# Antibody Fv against a LAGLIDADG homing endonuclease domain

Target: Homing endonuclease LAGLIDADG domain-containing protein.

Target sequence: MLFVKLEPGYILGFVEGEGTFNLVRYPEGRIRPQFLVFNTNREILESIKETLKVNAPIFEVSRVEDLIKRTKNTYRLQVRSKEDLVKVVRFFEKRRPIVKRDDYKIFKDCFDNWITKR

Starting antibody Fv, each chain numbered sequentially from its first residue: VH: QVQLQETGGGLVQPGASMKLSCKASGFNFDLYDMYWVRQRPGQGLEWVAWIEALTDGTDYNDKVKGRATITRDTSSNTAYLQMSSLTSEDTAVYYCARDLAGFDYWGQGTTVTVSS VL: DIVLTQTPLTLPVSPGQRATISCRASQSLLSEGITNLQWYQQKPGQPPKLLVYWASKLASGVPARFSGSGSGTDFTLTIHPVEPEDFATYFCQQGRKLPLTFGGGTKLEIK

Co-folded model of the target and the binder:
Amino acid sequence: MLFVKLEPGYILGFVEGEGTFNLVRYPEGRIRPQFLVFNTNREILESIKETLKVNAPIFEVSRVEDLIKRTKNTYRLQVRSKEDLVKVVRFFEKRRPIVKRDDYKIFKDCFDNWITKR
Amino acid sequence: QVQLQETGGGLVQPGASMKLSCKASGFNFDLYDMYWVRQRPGQGLEWVAWIEALTDGTDYNDKVKGRATITRDTSSNTAYLQMSSLTSEDTAVYYCARDLAGFDYWGQGTTVTVSS
Amino acid sequence: DIVLTQTPLTLPVSPGQRATISCRASQSLLSEGITNLQWYQQKPGQPPKLLVYWASKLASGVPARFSGSGSGTDFTLTIHPVEPEDFATYFCQQGRKLPLTFGGGTKLEIK
């Protein structure tokens, strides 16, 4: 399947609007970083996935308000693996978020802690 | 900007119930764990309840377990705390807080006073 | 439950001086490479404000005069130099295990 390779500036702008850098807390106390991108257009998420060279899954998300407001389903690209997050960090270390810089800092601190622990 | 706003506090009688609301804006509400933390007059901070992002898993302080329920409505970006069988020990300022690495955003708090 | 004990309860200092606040945990706060100890500032009539996460990481927008240190069970928050706006109550908090717990607070006062 071929998807359009996106310009780096487009991805940065898209993530500032539609992306999230945050953490997952597991019941046993592990804390792990995650990177999420939401959109109603699955194809743009596939293009982001191909451009970043990540293998992360894309989930379909349905909400009750979508039925009431006649809105399209939303898709979520969900990046959690160490291998894929290395690629996400490489991308955004060269292109630091402005709007989401505080969340990115915390995400990056968590990632750095995880990568050094082995 | 990230903002949290609590409502629903006030004067209540012992044995009554309350329902507090926490309206969120400026971030993707569904993706963050939310907490309720309270502070008795002139005292420290005490965790009350937690709701897990995406899964809606919950847990409670033993002091409120069995009479407290934390919920959220992602369509309105609102978290709720409902408590029953209130006593004077529940008199406090109730805060909601977003969890990322620690509680990076708090509401202004809503005061619940349980009359004796 | 993890008990956090803060000392001192009240710390009088003059602006320009160094303030050091201690927090001791009943169990190690280290898990999977993260020391899950936070510091908050609270002024009267206001919610707490996050200053430090994971023992030593400054939260965004927090001045560099604040620093956190420590590992395992013994932690400190240092303010140097103390500014007039820093007179407040400070709380430590552990996030390693439920129930999440807070220290009893340290009131930083003008002397």

The structures and the changes in binding described here are a computational model's predictions, and none of them has been observed in an experiment.

## 1. Heavy R98S

This substitution in CDR-H3 is tested on the starting design, which serves as the first template, meaning the best design so far. It is expected to reduce affinity greatly. In the template, heavy R98 forms a salt bridge with target D103. Serine is short and uncharged, so it cannot replace that charge pairing, and this loss probably contributes to the drop. The model gives no trustworthy placement for the variant, so the new contacts of S98 remain unknown. The template keeps R98.

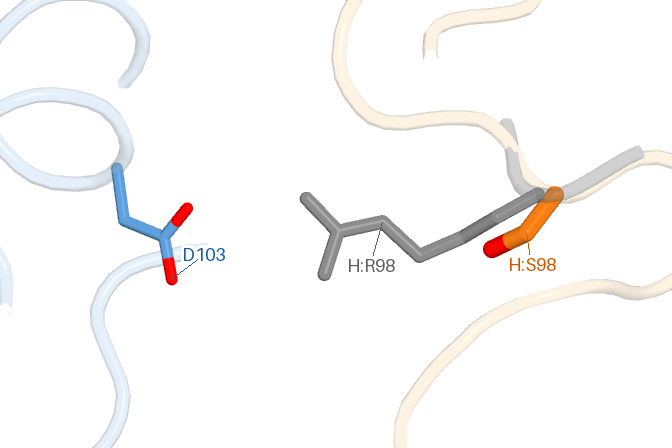
Close-up of heavy R98S near target D103, with the old side chain in gray, the new one in orange and the target residue in blue. Only one of the repeated predictions is pictured each time, with dashes for its possible hydrogen bonds; the text goes by what most predictions agree on, which may be fewer bonds.

## 2. Heavy A101W

Three residues further along CDR-H3, a small side chain is exchanged for a large aromatic one. The substitution is predicted to be severely damaging. Heavy A101 in the template makes a small hydrophobic contact with target I106. Tryptophan is also hydrophobic, so polarity is an unlikely culprit; its much greater bulk may simply not fit beside I106. That remains an inference, because the variant's pose is too uncertain to read. A101 stays in the template.

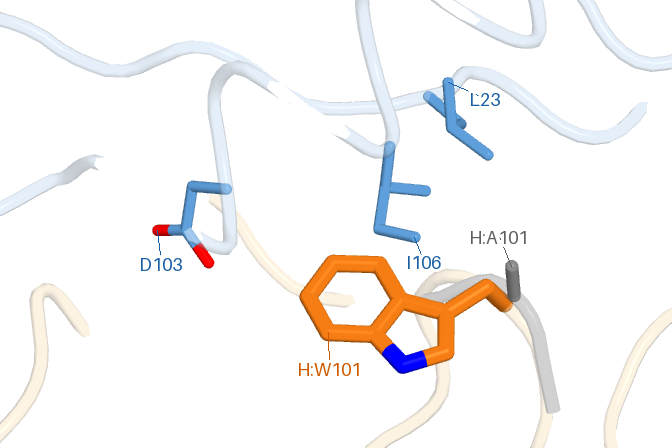
Close-up of heavy A101W with target residues L23, D103 and I106.

## 3. Light G33D

This substitution puts an acidic side chain into CDR-L1. Predicted affinity is lower, by a plain margin. Light G33 sits at the edge of the interface, only just reaching target N113 and K117. An aspartate near K117 might look favorable on charge alone, yet the prediction goes the other way. With no reliable pose for D33, the contacts do not explain the result. The template retains glycine.

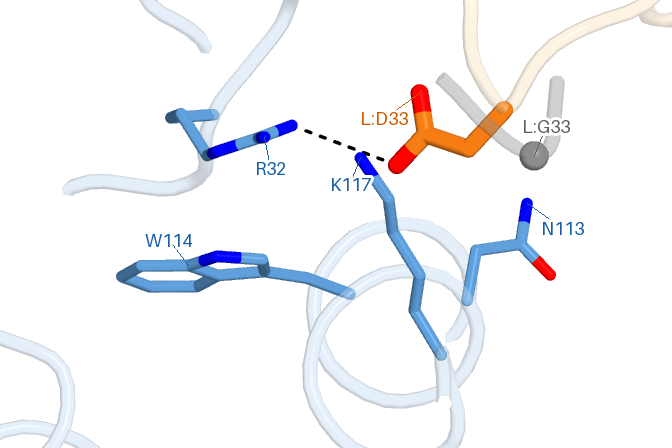
Close-up of light G33D with target residues R32, N113, W114 and K117.

## 4. Heavy A101Q

Position 101 of CDR-H3 is tested again, this time with a polar side chain of intermediate length. The substitution is predicted to diminish binding severely. The residue it replaces, heavy A101, rests against target I106. Glutamine and tryptophan differ in polarity, but both are larger than alanine, so limited room at this position is the inference that suits both results. The model again offers no dependable placement for the new residue. Alanine is kept.

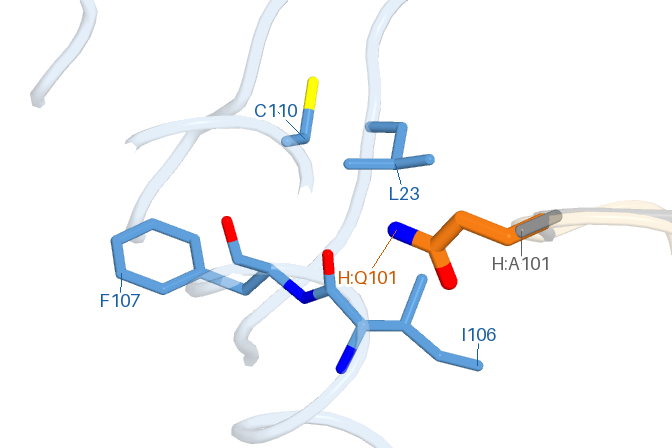
Close-up of heavy A101Q, laid onto the earlier design's pose, with target residues L23, I106, F107 and C110.

## 5. Light I34V

This CDR-L1 substitution shortens one hydrophobic side chain into another. It is predicted to be tolerated, with affinity about the same. In the template, light I34 makes hydrophobic contact with target I31. V34 keeps only a marginal touch on I31 and N113. The modest change in size, with the hydrophobic character preserved, may be why so little is lost. Since nothing is gained either, the template keeps I34.

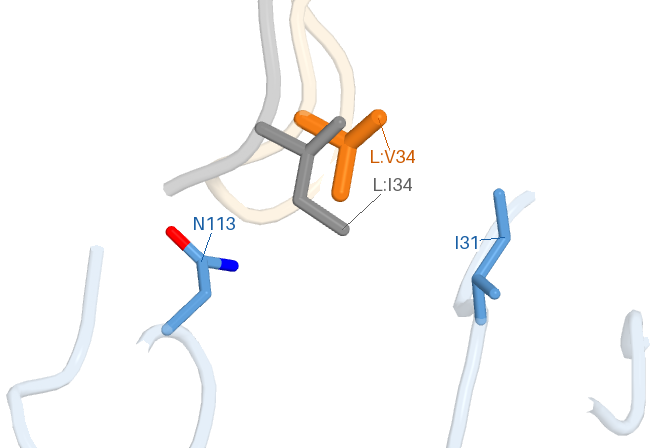
Close-up of light I34V with target residues I31 and N113.

## 6. Light S31V

Here a small polar residue in CDR-L1 becomes a hydrophobic one. The substitution is expected to enhance affinity by a large margin. Light S31 makes only slight contact with target G29, whereas V31 lies against both G29 and R30. The likely benefit is that valine offers more nonpolar surface to this stretch of the target, including the carbon-rich part of the arginine side chain. S31V is carried forward into the template.

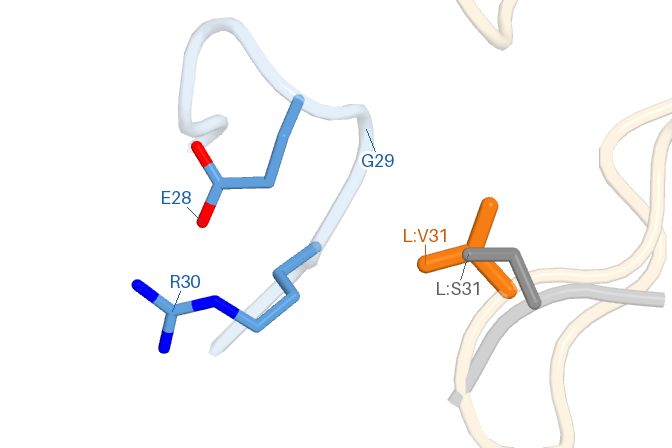
Close-up of light S31V with target residues E28, G29 and R30.

## 7. Heavy L31N

In CDR-H1, a hydrophobic side chain is replaced by a polar one of similar size. Binding is predicted to improve plainly. Heavy L31 contacts target T20, L36 and F38, while its backbone hydrogen-bonds to N22. N31 preserves all of these contacts and adds a hydrogen bond to T20, a partner that leucine's side chain cannot engage this way. Nearby, heavy N28 gains hydrogen bonds to the backbone of target G17 and to K100. The added polar contacts plausibly account for the gain, though their separate shares are unknown. L31N joins S31V in the template.

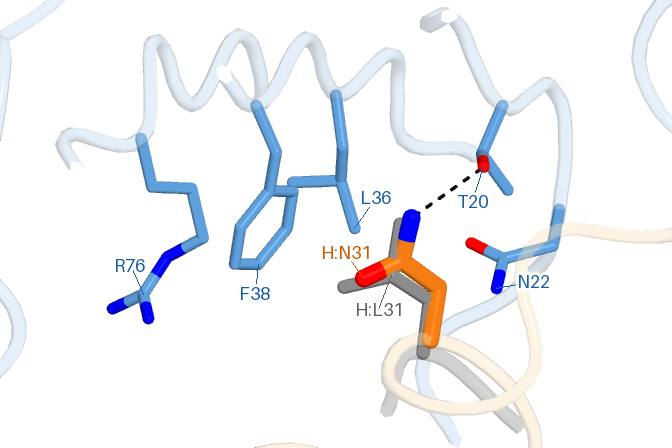
Close-up of heavy L31N with target residues T20, N22, L36, F38 and R76.

## 8. Light K57L

This CDR-L2 substitution removes a positive charge and leaves a hydrophobic side chain. Predicted affinity is essentially unchanged. Light K57 lies against target D109 in the template, and L57 does the same. An opposite charge facing an aspartate would seem useful, but the result suggests that this lysine's charge adds little here. The template retains K57.

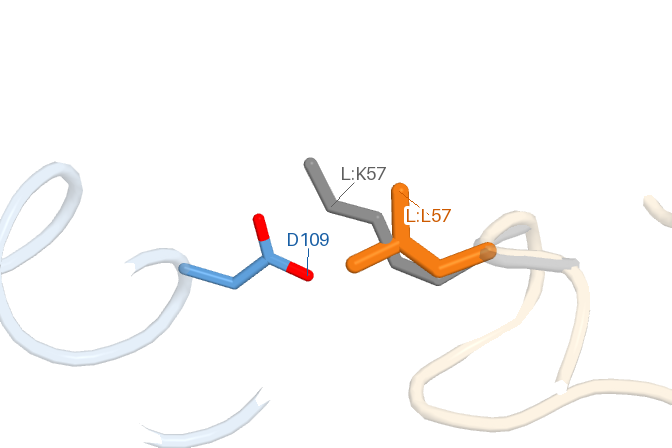
Close-up of light K57L with target residue D109.

## 9. Light E32D

One acidic residue in CDR-L1 is exchanged for a shorter one. The substitution is predicted to be tolerated, with no clear gain or loss. Light E32 contacts target R30, forms a salt bridge with R32 and hydrogen-bonds to N113 through its backbone. D32 keeps all three interactions and adds contact and a salt bridge with K117. Retaining the negative charge probably explains the tolerance, but the extra pairing brings no predicted advantage. E32 stays.

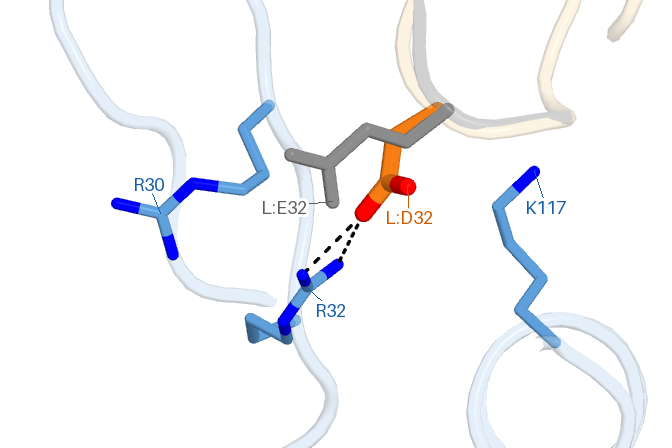
Close-up of light E32D with target residues R30, R32 and K117.

## 10. Heavy D104R

This substitution reverses the charge at a CDR-H3 position facing an acidic part of the target. It is predicted to leave binding about where it was. Heavy D104 sits near target D103, a pairing of like charges; R104 instead forms a salt bridge with D102. Heavy Y32 also gains contact with D103, and light W54 with I106. Against that, heavy L54 loses contact with F38, and light S60 loses its packing against D102. These losses may offset the better charge match. The template keeps D104.

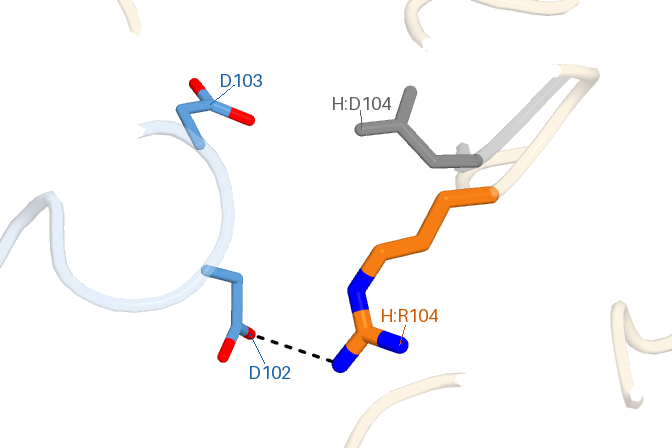
Close-up of heavy D104R with target residues D102 and D103.

## 11. Light L58S

A hydrophobic residue in CDR-L2 becomes a small polar one. The expected effect on affinity is negligible. Light L58 has only a marginal contact with target K105 in the template, and S58 has much the same, which fits a position that contributes little. Two contacts elsewhere disappear from the model: the hydrogen bond from heavy N28 to the backbone of G17, and the salt bridge between heavy D30 and R63. Neither loss is matched by a predicted penalty. L58 remains in place.

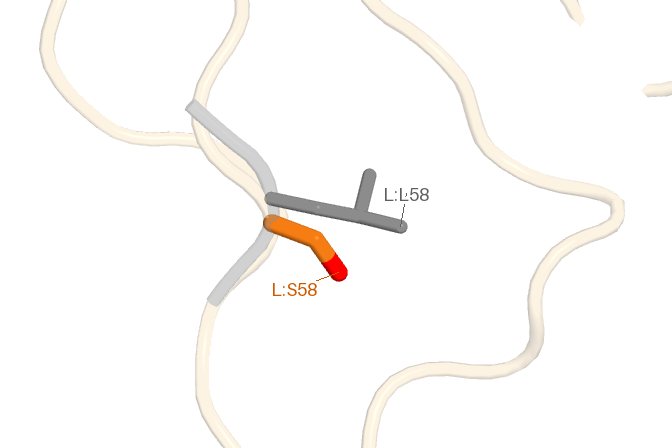
Close-up of light L58S, where no target residue is close enough to be drawn.

## 12. Heavy D30R + heavy Y32F + light Y53S + light G95N

This step combines two CDR-H1 substitutions with one in the light framework and one in CDR-L3. Together they are predicted to be advantageous, by a plain margin. Heavy D30 gives up its salt bridge with target R63, and R30 lies against F38 instead. F32 keeps the contacts of Y32 with T20 and N22 but loses the hydrogen bond to D103. Light Y53 had hydrogen bonds to K105 and D109 and contact with I106; S53 has no lasting target contact. N95 keeps the backbone hydrogen bond of G95 to R25 and adds side-chain contact there.

Elsewhere, heavy L54 gains contact with L36, and light W54 with I31 and I106, while heavy D99 loses its salt bridge with R25. The added packing may outweigh the lost polar contacts, but the step cannot show which substitution helps. All four enter the template.

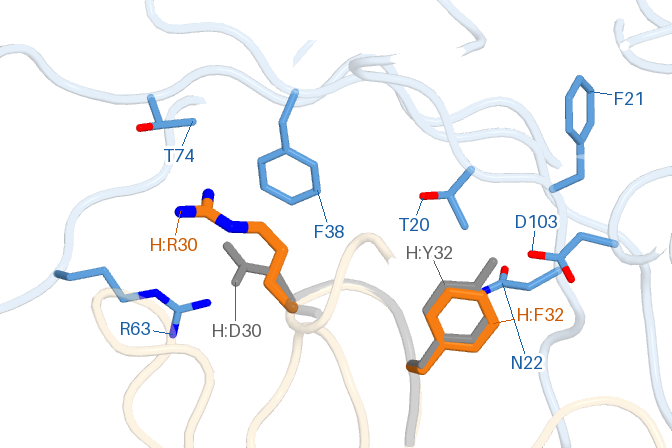
Close-up of heavy Y32F and heavy D30R with target residues T20, F21, N22, F38, R63, T74 and D103.

## 13. Heavy R30E + heavy N31V + heavy L100I + light V31Y

Four substitutions are tested together, spanning CDR-H1, CDR-H3 and CDR-L1. The combination is predicted to diminish binding by a large margin. Heavy E30 keeps the contact of R30 with target F38 and adds a salt bridge with R76. V31 retains the packing and backbone hydrogen bond of N31 but loses the side-chain hydrogen bond to T20. I100 still meets N22, L23 and I106, though not D103. Light Y31 contacts G29 and R30, just as V31 does.

Heavy N28 also loses its hydrogen bonds to the backbone of G17 and to K100, and heavy L54 its contact with L36. Light R96 gains one to the backbone of E28. The lost polar contacts around CDR-H1 may contribute, but no single substitution can be blamed. None is carried forward.

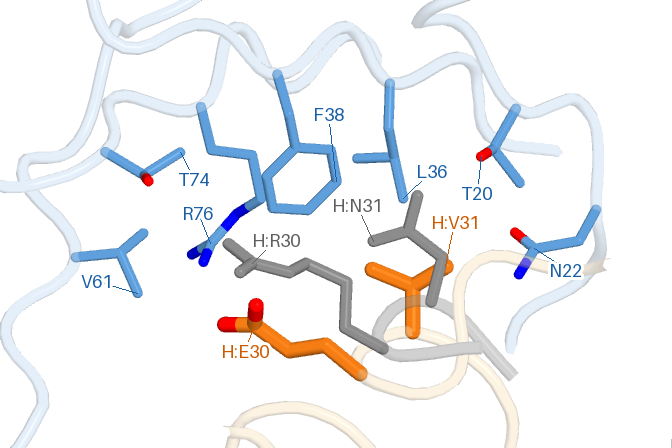
Close-up of heavy N31V and heavy R30E with target residues T20, N22, L36, F38, V61, T74 and R76.

## 14. Heavy N31K

This substitution puts a longer, positively charged side chain at position 31 of CDR-H1. Predicted affinity is far lower. K31 keeps the hydrogen bond of N31 to target T20, its contacts with T20 and F38, and the backbone hydrogen bond to N22. It even adds a hydrogen bond to the backbone of E18. However, contact with L36 is lost, as is a backbone-to-backbone hydrogen bond between light R96 and G29. A charged side chain probably suits the hydrophobic surface of L36 and F38 poorly. The template keeps N31.

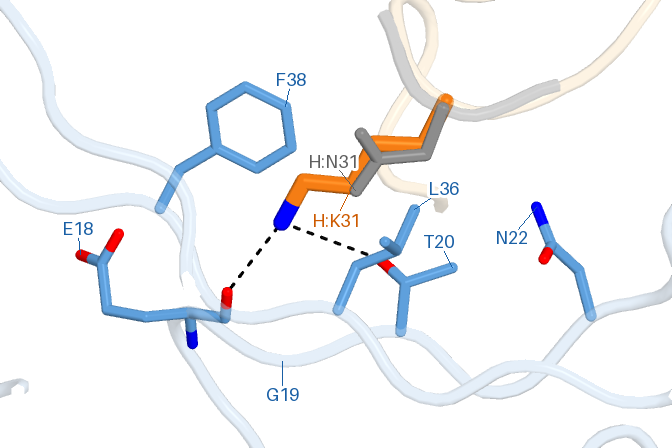
Close-up of heavy N31K with target residues E18, G19, T20, N22, L36 and F38.

## 15. Light W54P

In CDR-L2, a large aromatic side chain is exchanged for a compact one. The substitution is expected to reduce affinity plainly. Light W54 spans target L23, I31, I106, D109 and C110, whereas P54 makes no steady contact with the target. Heavy A101 also loses its contact with I106. Proline is too small to replace tryptophan's broad surface, which is the likely reason for the decline. W54 is retained.

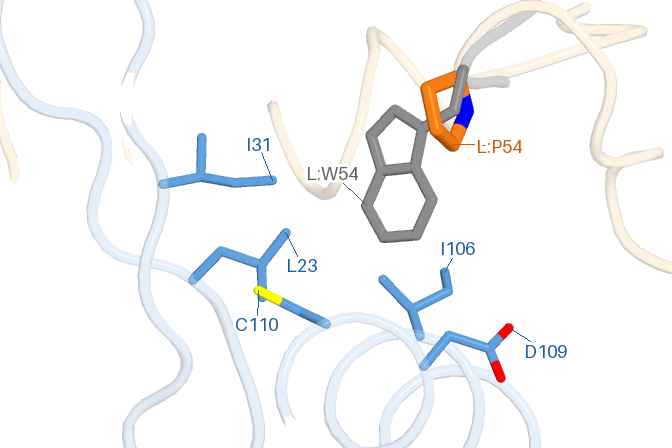
Close-up of light W54P with target residues L23, I31, I106, D109 and C110.

## Final design

The best design is the template from step 12. It carries heavy D30R, L31N and Y32F, and light S31V, Y53S and G95N. Its predicted affinity is far higher than that of the starting design, and its modelled interface is confident.

Final antibody Fv: VH: QVQLQETGGGLVQPGASMKLSCKASGFNFRNFDMYWVRQRPGQGLEWVAWIEALTDGTDYNDKVKGRATITRDTSSNTAYLQMSSLTSEDTAVYYCARDLAGFDYWGQGTTVTVSS VL: DIVLTQTPLTLPVSPGQRATISCRASQSLLVEGITNLQWYQQKPGQPPKLLVSWASKLASGVPARFSGSGSGTDFTLTIHPVEPEDFATYFCQQNRKLPLTFGGGTKLEIK

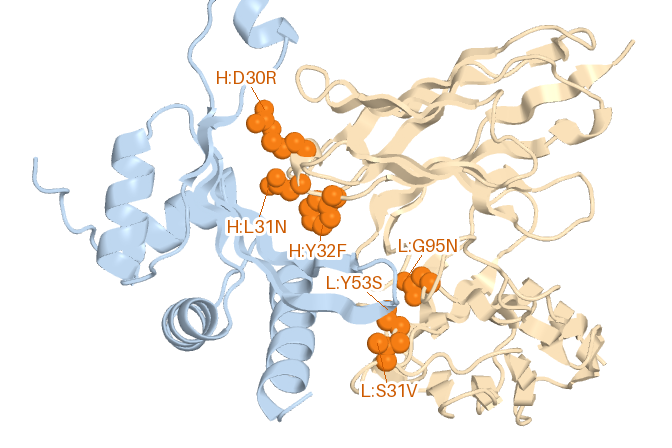
The whole final complex, with the target in pale blue, the binder in pale orange and the side chains that differ from the start as orange spheres.

## What this target wants from a binder

The predictions favor a positive charge at heavy 98, facing target D103, and a small residue at heavy 101, beside I106. Serine at 98 and either larger residue tried at 101 are strongly disfavored. Light 54 calls for a broad aromatic side chain across L23, I31, I106, D109 and C110; proline there is best avoided.

At heavy 31, a neutral polar side chain that can reach T20 while still packing near L36 and F38 is favored. Asparagine improves on leucine, while lysine is strongly disfavored. Valine appears only in a losing combination, so its own effect is unresolved. At light 31, valine against G29 and R30 is strongly preferred to serine; tyrosine has likewise been tried only in that combination.

An acidic residue at light 32 suits R32, and either length is tolerated. Light 34 accepts isoleucine or valine, while light 57, light 58 and heavy 104 tolerate the changes tried. Aspartate at light 33 is disfavored, for reasons the contacts leave open. Arginine at heavy 30, phenylalanine at heavy 32, serine at light 53 and asparagine at light 95 are favored only as a set, and their individual contributions remain unknown.